User: What surface does this minibinder cover on its target, a PF0610-like rubredoxin-like zinc beta-ribbon domain-containing protein from a Candidatus Lokiarchaeota archaeon?

Target: MNEFNKWKTRRERLLEILEIDGKIDDLKIIMREMEYPSKKSLILDIAHIAKSLVYKGKKIFVVPSSCGLCEYIFKQKGFKLKIPSKCPKCKGERILWPSIKIGE

Starting binder: GPELTDEQLQAIFRAARSRPREVRKYLPPEALKQGPRVVARYRGFTVRIHRDANGNYSPPEIELN

Predicted complex (target, then binder):
Amino acid sequence: MNEFNKWKTRRERLLEILEIDGKIDDLKIIMREMEYPSKKSLILDIAHIAKSLVYKGKKIFVVPSSCGLCEYIFKQKGFKLKIPSKCPKCKGERILWPSIKIGE
Amino acid sequence: GPELTDEQLQAIFRAARSRPREVRKYLPPEALKQGPRVVARYRGFTVRIHRDANGNYSPPEIELN
């Protein structure tokens, strides 16, 4: 009987990780382990979580994606998290994914 | 807080990854006066930069909306 909540949606599980750990350092691992079908779906869930955290007086902060070769930092535009595939400066494809953190 | 340009932010990120004590060289005086918890602005977003007890600055954290 205490197992009525034994499963959660993927978004609910992601929020729980954020609330417990306060951060996610490796979104690439999260995408694989939680079986997100695309970068877009992960980004949308993070956006929904950010909105829900407003009621708790909390925000999501991002260390943006960067190039692993030339250290270029991808520009943040608007409310949307970016996970690009290629560096505009050096054309390299070794991309460090962004990390996220809960803050007040 | 103080407004950061694209070039300042790139330099701060690069320093934070390689020589985090040297981040202070790229921070405006107004940011340095805030102590270990720096709040700045970038393209309309809040940016937070933290300094630890050893003087090492973290990579900038940019508000997501």

Expert: It covers the target strand from K59 to V63, nearby K101, and loop residues from P64 to L81. The binder's third strand pairs with that target strand, while its first helix lies against target P64, E71 and I73. All structures here are computed, as is every verdict on whether binding strengthens, weakens or holds steady. Each round is compared with the incumbent, the best design up to that point.

User: The first round changes Y to H at position 42 and P to D at position 60. What happens?

Expert: Binder Y42 grazes target K75, and binder P60 only brushes target V62, V63 and P64. The pair underperforms in silico, so the starting design stays. The variant cannot be placed reliably on the target, leaving no contacts to explain the result, and neither substitution can be singled out.

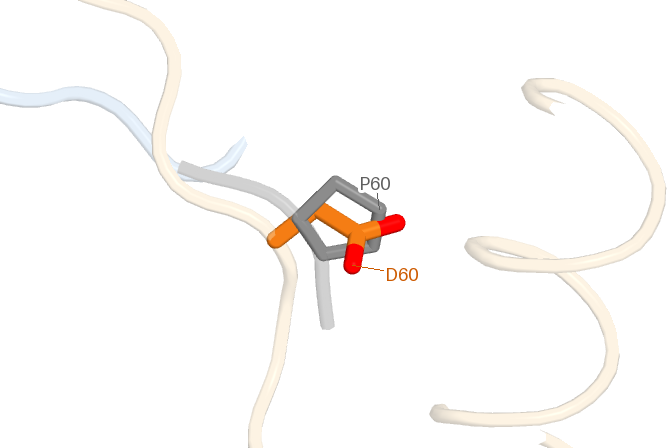
P to D at position 60, old side chain gray and new orange, with no target residue (blue in these close-ups) near enough to draw. Each close-up shows one of several predicted models, with close polar atoms joined by dashes; the text counts only contacts that most of the models share.

User: What about F to H at position 13 with R to Y at position 14?

Expert: In the binder's helix, F13 rests on target P64 and I73, and R14 on target E71. This variant scores above the start and becomes the incumbent. H13 and Y14 keep the same partners, so the contacts do not explain the gain, and the credit cannot be divided.

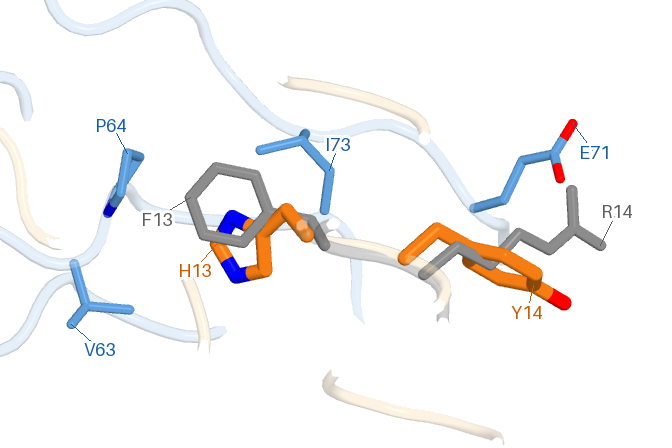
F to H at position 13 and R to Y at position 14, with target V63, P64, E71 and I73.

User: And E to I at position 61?

Expert: Binder E61, in the third strand, lies against target K101 and forms a salt bridge with it, also touching target F61. The substitution is predicted to destabilize the complex severely and is dropped. No dependable binding arrangement emerges. Isoleucine cannot pair with lysine's charge, which is a plausible cause.

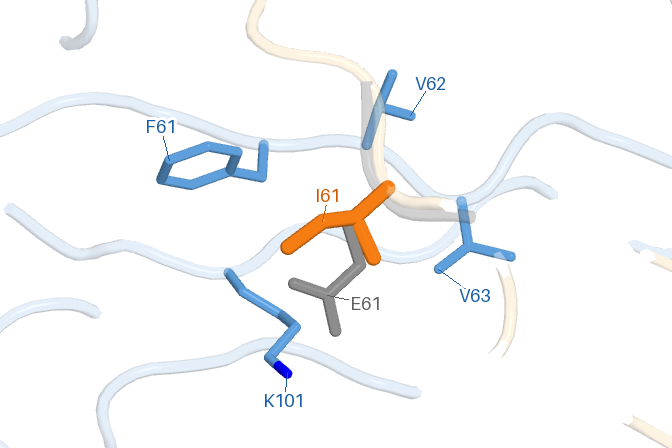
E to I at position 61, with target F61, V62, V63 and K101.

User: How does V to I at position 38 fare?

Expert: Binder V38, in the first strand, has no consistent contact with the target. The variant outperforms the incumbent in silico and replaces it. I38 makes no steady contact either, but binder I62 and L64 gain contacts with target Q76 and L81, respectively, and binder R43 moves away from the like-charged target K77. The larger side chain may subtly adjust the binder's own fold.

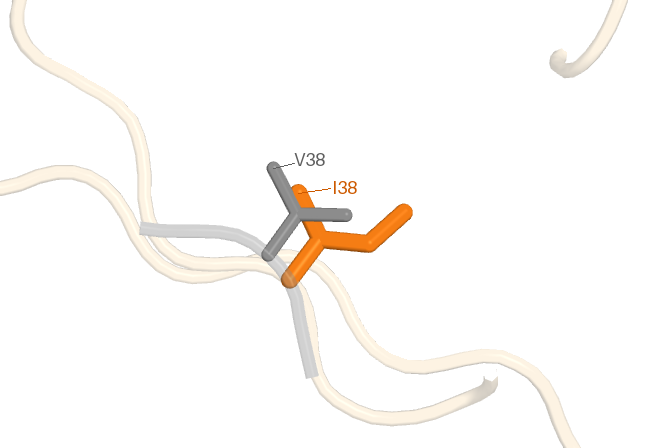
V to I at position 38, with no target residue near enough to draw.

User: Suppose we change Q to E at position 10 and H to L at position 13?

Expert: Binder Q10 touches target I73 and hydrogen-bonds to its backbone, while binder H13 sits against target P64 and I73. The combination is inferior by the score and is set aside. L13 keeps both partners, but E10 trades the I73 contacts for a salt bridge with target K75, and binder D6 loses its own bridge to that lysine. Binder Y14 shifts from target E71 to Y72 and I73. The new charge pair may simply replace an old one, though this round cannot separate the substitutions.

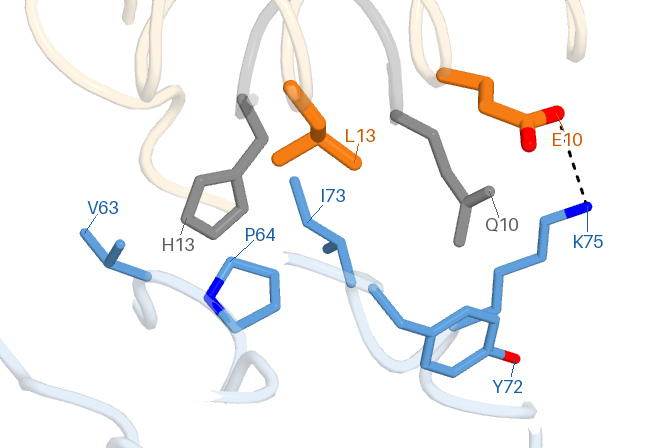
Q to E at position 10 and H to L at position 13, with target V63, P64, Y72, I73 and K75.

User: What does E to Q at position 61 do?

Expert: Binder E61 holds its salt bridge with target K101. The change is expected to hurt badly, and glutamate stays. Q61 still touches K101, but without the charge pair. Since a nearly identical shape fares poorly, as isoleucine does, the negative charge is probably what matters.

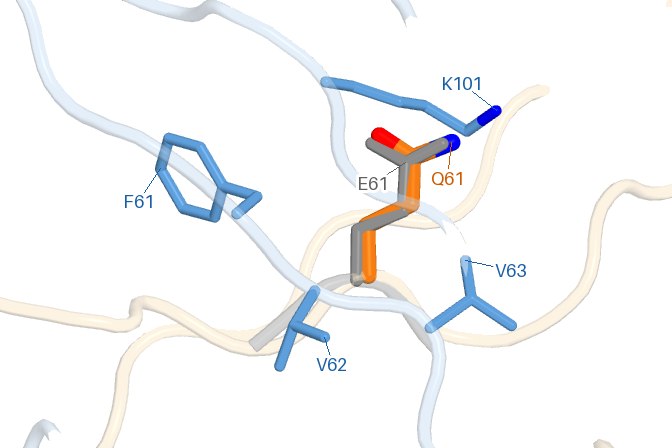
E to Q at position 61, with target F61, V62, V63 and K101.

User: And F to H at position 45 with I to N at position 62?

Expert: Binder F45, in the second strand, leans on target G78. Binder I62 shares a backbone hydrogen bond with target V62 and nestles against target P64 and Q76. The pair scores far below the incumbent and is discarded. H45 still meets G78, while N62 keeps the backbone bond but loses both side-chain contacts. A polar residue may suit that spot beside P64 poorly, although H45 could contribute too.

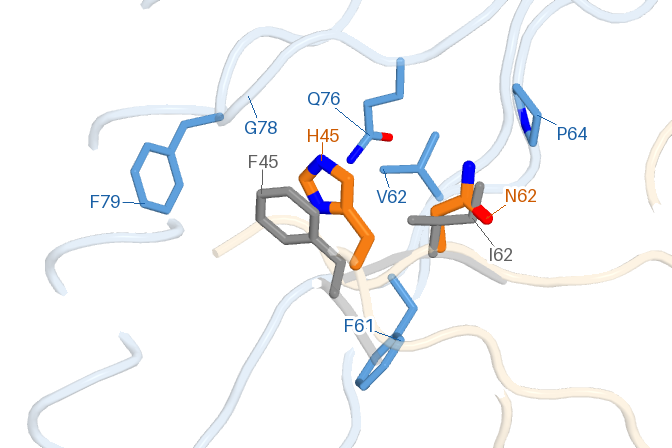
F to H at position 45 and I to N at position 62, with target F61, V62, P64, Q76, G78 and F79.

User: How about P to V at position 60?

Expert: This binder proline sits in a loop and skims target V62, V63 and P64. Valine underperforms in silico, so proline remains. V60 is just as peripheral, but elsewhere contacts shift, and binder R17, T46 and L64 lose links to target C67, F61 and L81, respectively. Proline's rigidity may position the adjoining strand, which would also fit the earlier variant carrying aspartate.

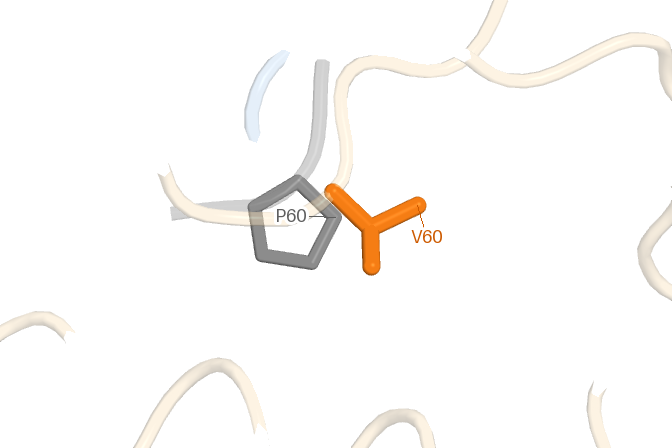
P to V at position 60, with no target residue near enough to draw.

User: What follows from R to Y at position 17?

Expert: From the binder's helix, R17 hydrogen-bonds to target S66 and the backbone of C67, and lies along target L96. The variant is markedly inferior by the score and is not kept. Y17 makes only glancing contact with target V63 and S66. A rigid ring apparently cannot reproduce arginine's flexible reach and multiple hydrogen-bond donors.

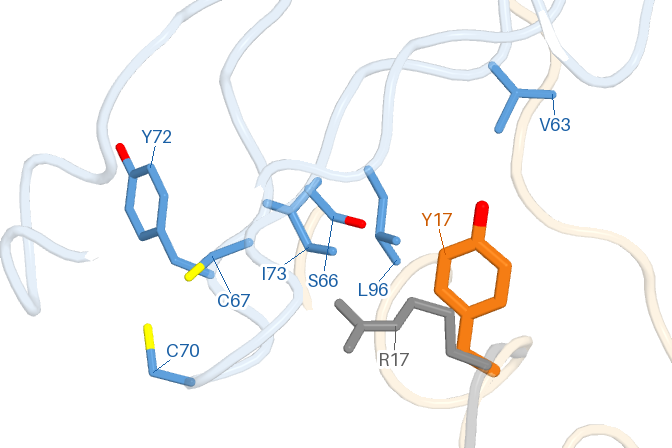
R to Y at position 17, with target V63, S66, C67, C70, Y72, I73 and L96.

User: What about H to L at position 13 by itself?

Expert: Binder H13 rests on target P64 and I73. Leucine is predicted to destabilize the complex greatly, so histidine stays. L13 touches the same residues, and the salt bridge between binder D6 and target K75 disappears, which hardly explains so large a drop. A flat ring, shared by histidine and the original phenylalanine, may fit better. The earlier pair containing L13 loses less, so context seems to matter.

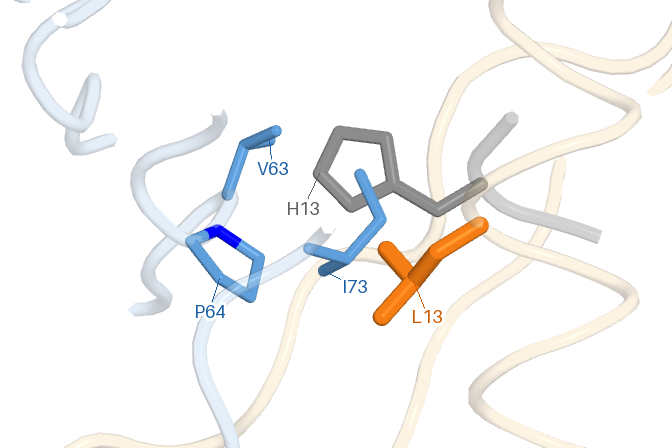
H to L at position 13, with target V63, P64 and I73.

User: And Q to I at position 10?

Expert: Binder Q10 contacts target I73 and hydrogen-bonds to its backbone. The substitution is expected to hurt and is dropped. I10 touches target E71 and I73 but cannot make that bond. Glutamate loses it as well, suggesting that this position benefits from a hydrogen-bond donor.

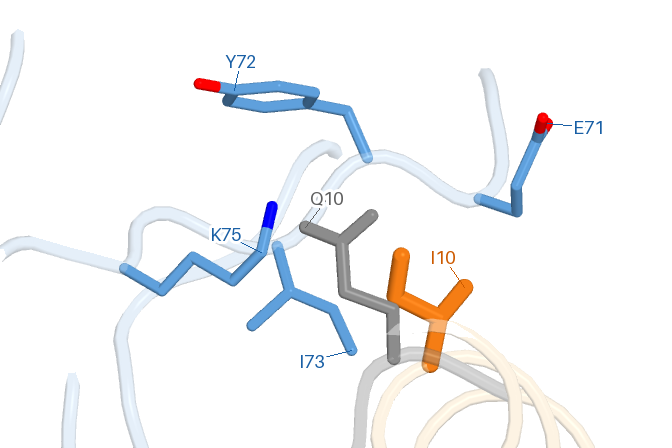
Q to I at position 10, with target E71, Y72, I73 and K75.

User: How does F to N at position 45 do?

Expert: The ring of binder F45 lies against target G78. Asparagine scores below the incumbent, which stands. N45 has no lasting target contact, and binder R17 loses its bond to target C67. The side chain is probably too short to reach the loop.

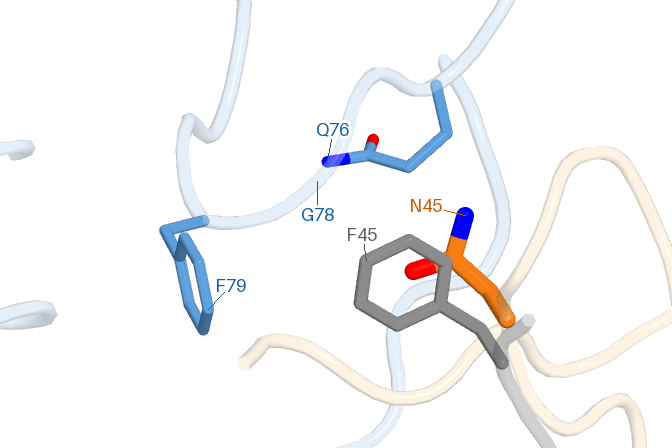
F to N at position 45, with target Q76, G78 and F79.

User: What of R to K at position 17?

Expert: Binder R17 engages target S66, C67 and L96. Lysine underperforms by a wide margin in silico, and arginine is retained. K17 keeps only the hydrogen bond to S66, and binder H13 loses touch with target P64. Positive charge alone seems insufficient. Together with the tyrosine result, this points to arginine's broad guanidinium group, which can bond to several partners at once.

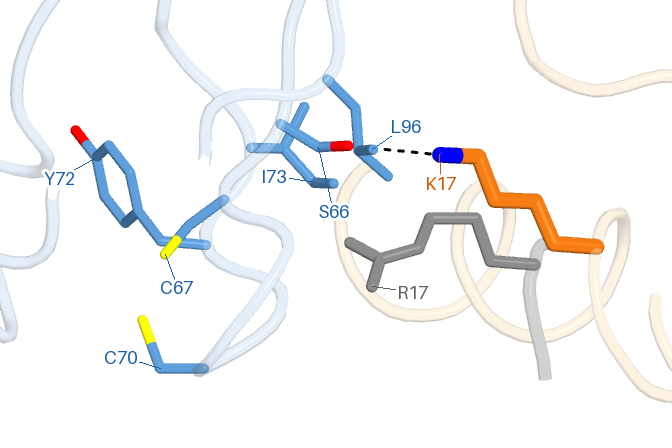
R to K at position 17, with target S66, C67, C70, Y72, I73 and L96.

User: And E to D at position 63?

Expert: Binder E63, in the third strand, lies against target K59 and F61 and forms a salt bridge with K59. The variant scores far below the incumbent and is rejected. D63 keeps the bridge and the F61 contact but no longer lies along K59, and binder R17, T46 and L64 each lose a contact. The shorter side chain may maintain its charge pair only by shifting the binder. Aspartate also tends to suit strands less well.

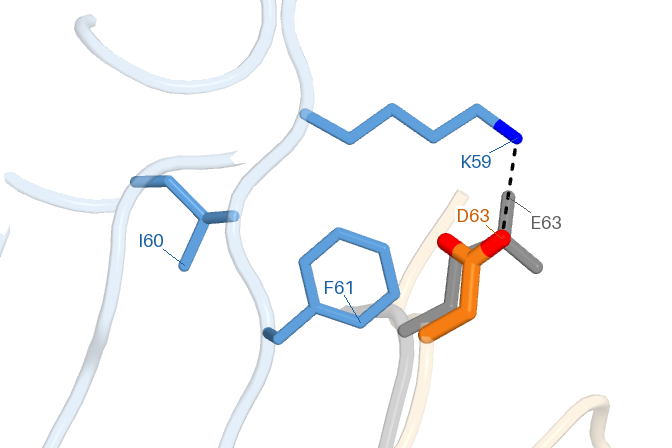
E to D at position 63, with target K59, I60 and F61.

User: What happens with F to K at position 45?

Expert: Binder F45 touches target G78. Lysine is predicted to stabilize the complex, making this the new incumbent. K45 lies along target K77 and hydrogen-bonds to the backbone of G78. Binder Q10 gains a bond to the backbone of target E71, though binder D6 loses its salt bridge. Length combined with a donor tip probably lets lysine reach a backbone that asparagine cannot, despite the positive charges nearby.

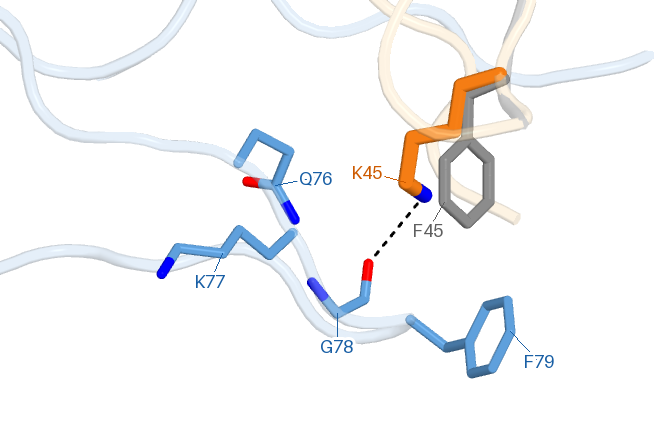
F to K at position 45, with target Q76, K77, G78 and F79.

User: And Y to L at position 42 with R to S at position 43?

Expert: Binder Y42 brushes target K75 and Q76, while binder R43 touches target K77, bringing like charges together. The pair is about level by the score, so the incumbent stays. Neither new residue contacts the target consistently. Binder D6 regains its bridge to target K75, but binder Q10 loses its bond to target I73 and binder K45 leaves target K77. These changes may offset any relief of repulsion.

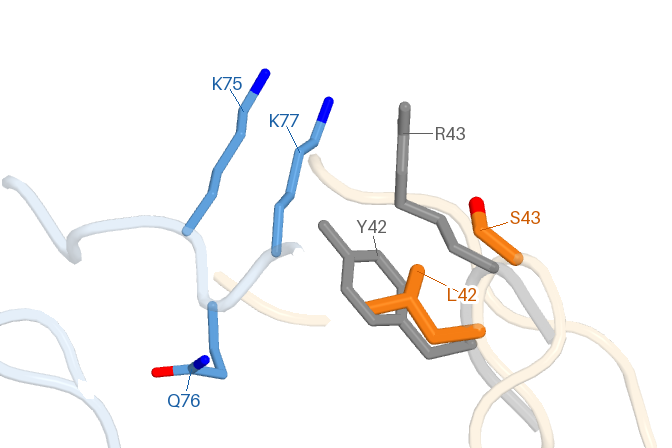
Y to L at position 42 and R to S at position 43, with target K75, Q76 and K77.

User: Which design comes out best overall?

Expert: The one carrying F to H at position 13, R to Y at position 14, V to I at position 38 and F to K at position 45. It far outperforms the start in silico, with a confidently predicted interface.

Final binder: GPELTDEQLQAIHYAARSRPREVRKYLPPEALKQGPRIVARYRGKTVRIHRDANGNYSPPEIELN

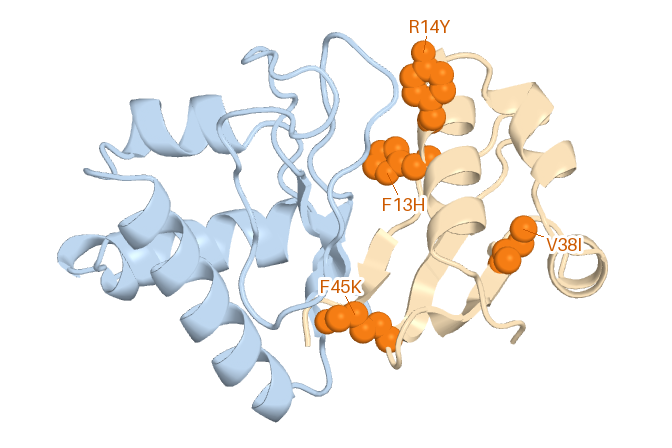
The whole final complex, with the target pale blue, the binder pale orange and side chains that differ from the start as orange spheres.

User: So what does this target want from a binder?

Expert: The predictions favor a strand whose backbone pairs with target I60 and V62. Along it, glutamates at binder positions 61 and 63 meet target K101 and K59, while nonpolar side chains at 62 and 64 cover target P64 and the patch around I60 and F79.

On the binder's helix, they favor arginine at 17 for target S66, C67 and L96, a ring at 13 against target P64 and I73, and glutamine at 10 to bond with the target backbone. Histidine 13 and tyrosine 14 are supported only as a pair over the starting residues. Elsewhere in the binder, lysine at 45 reaches the backbone of target G78, and isoleucine at 38 and proline at 60 seem to help indirectly.

The predictions argue against neutralizing binder position 61, shortening 63, or putting leucine at 13, isoleucine at 10 or asparagine at 45. Even lysine for arginine at 17 is expected to be costly, so keeping a charge is no substitute for keeping the side chain's reach and hydrogen bonds.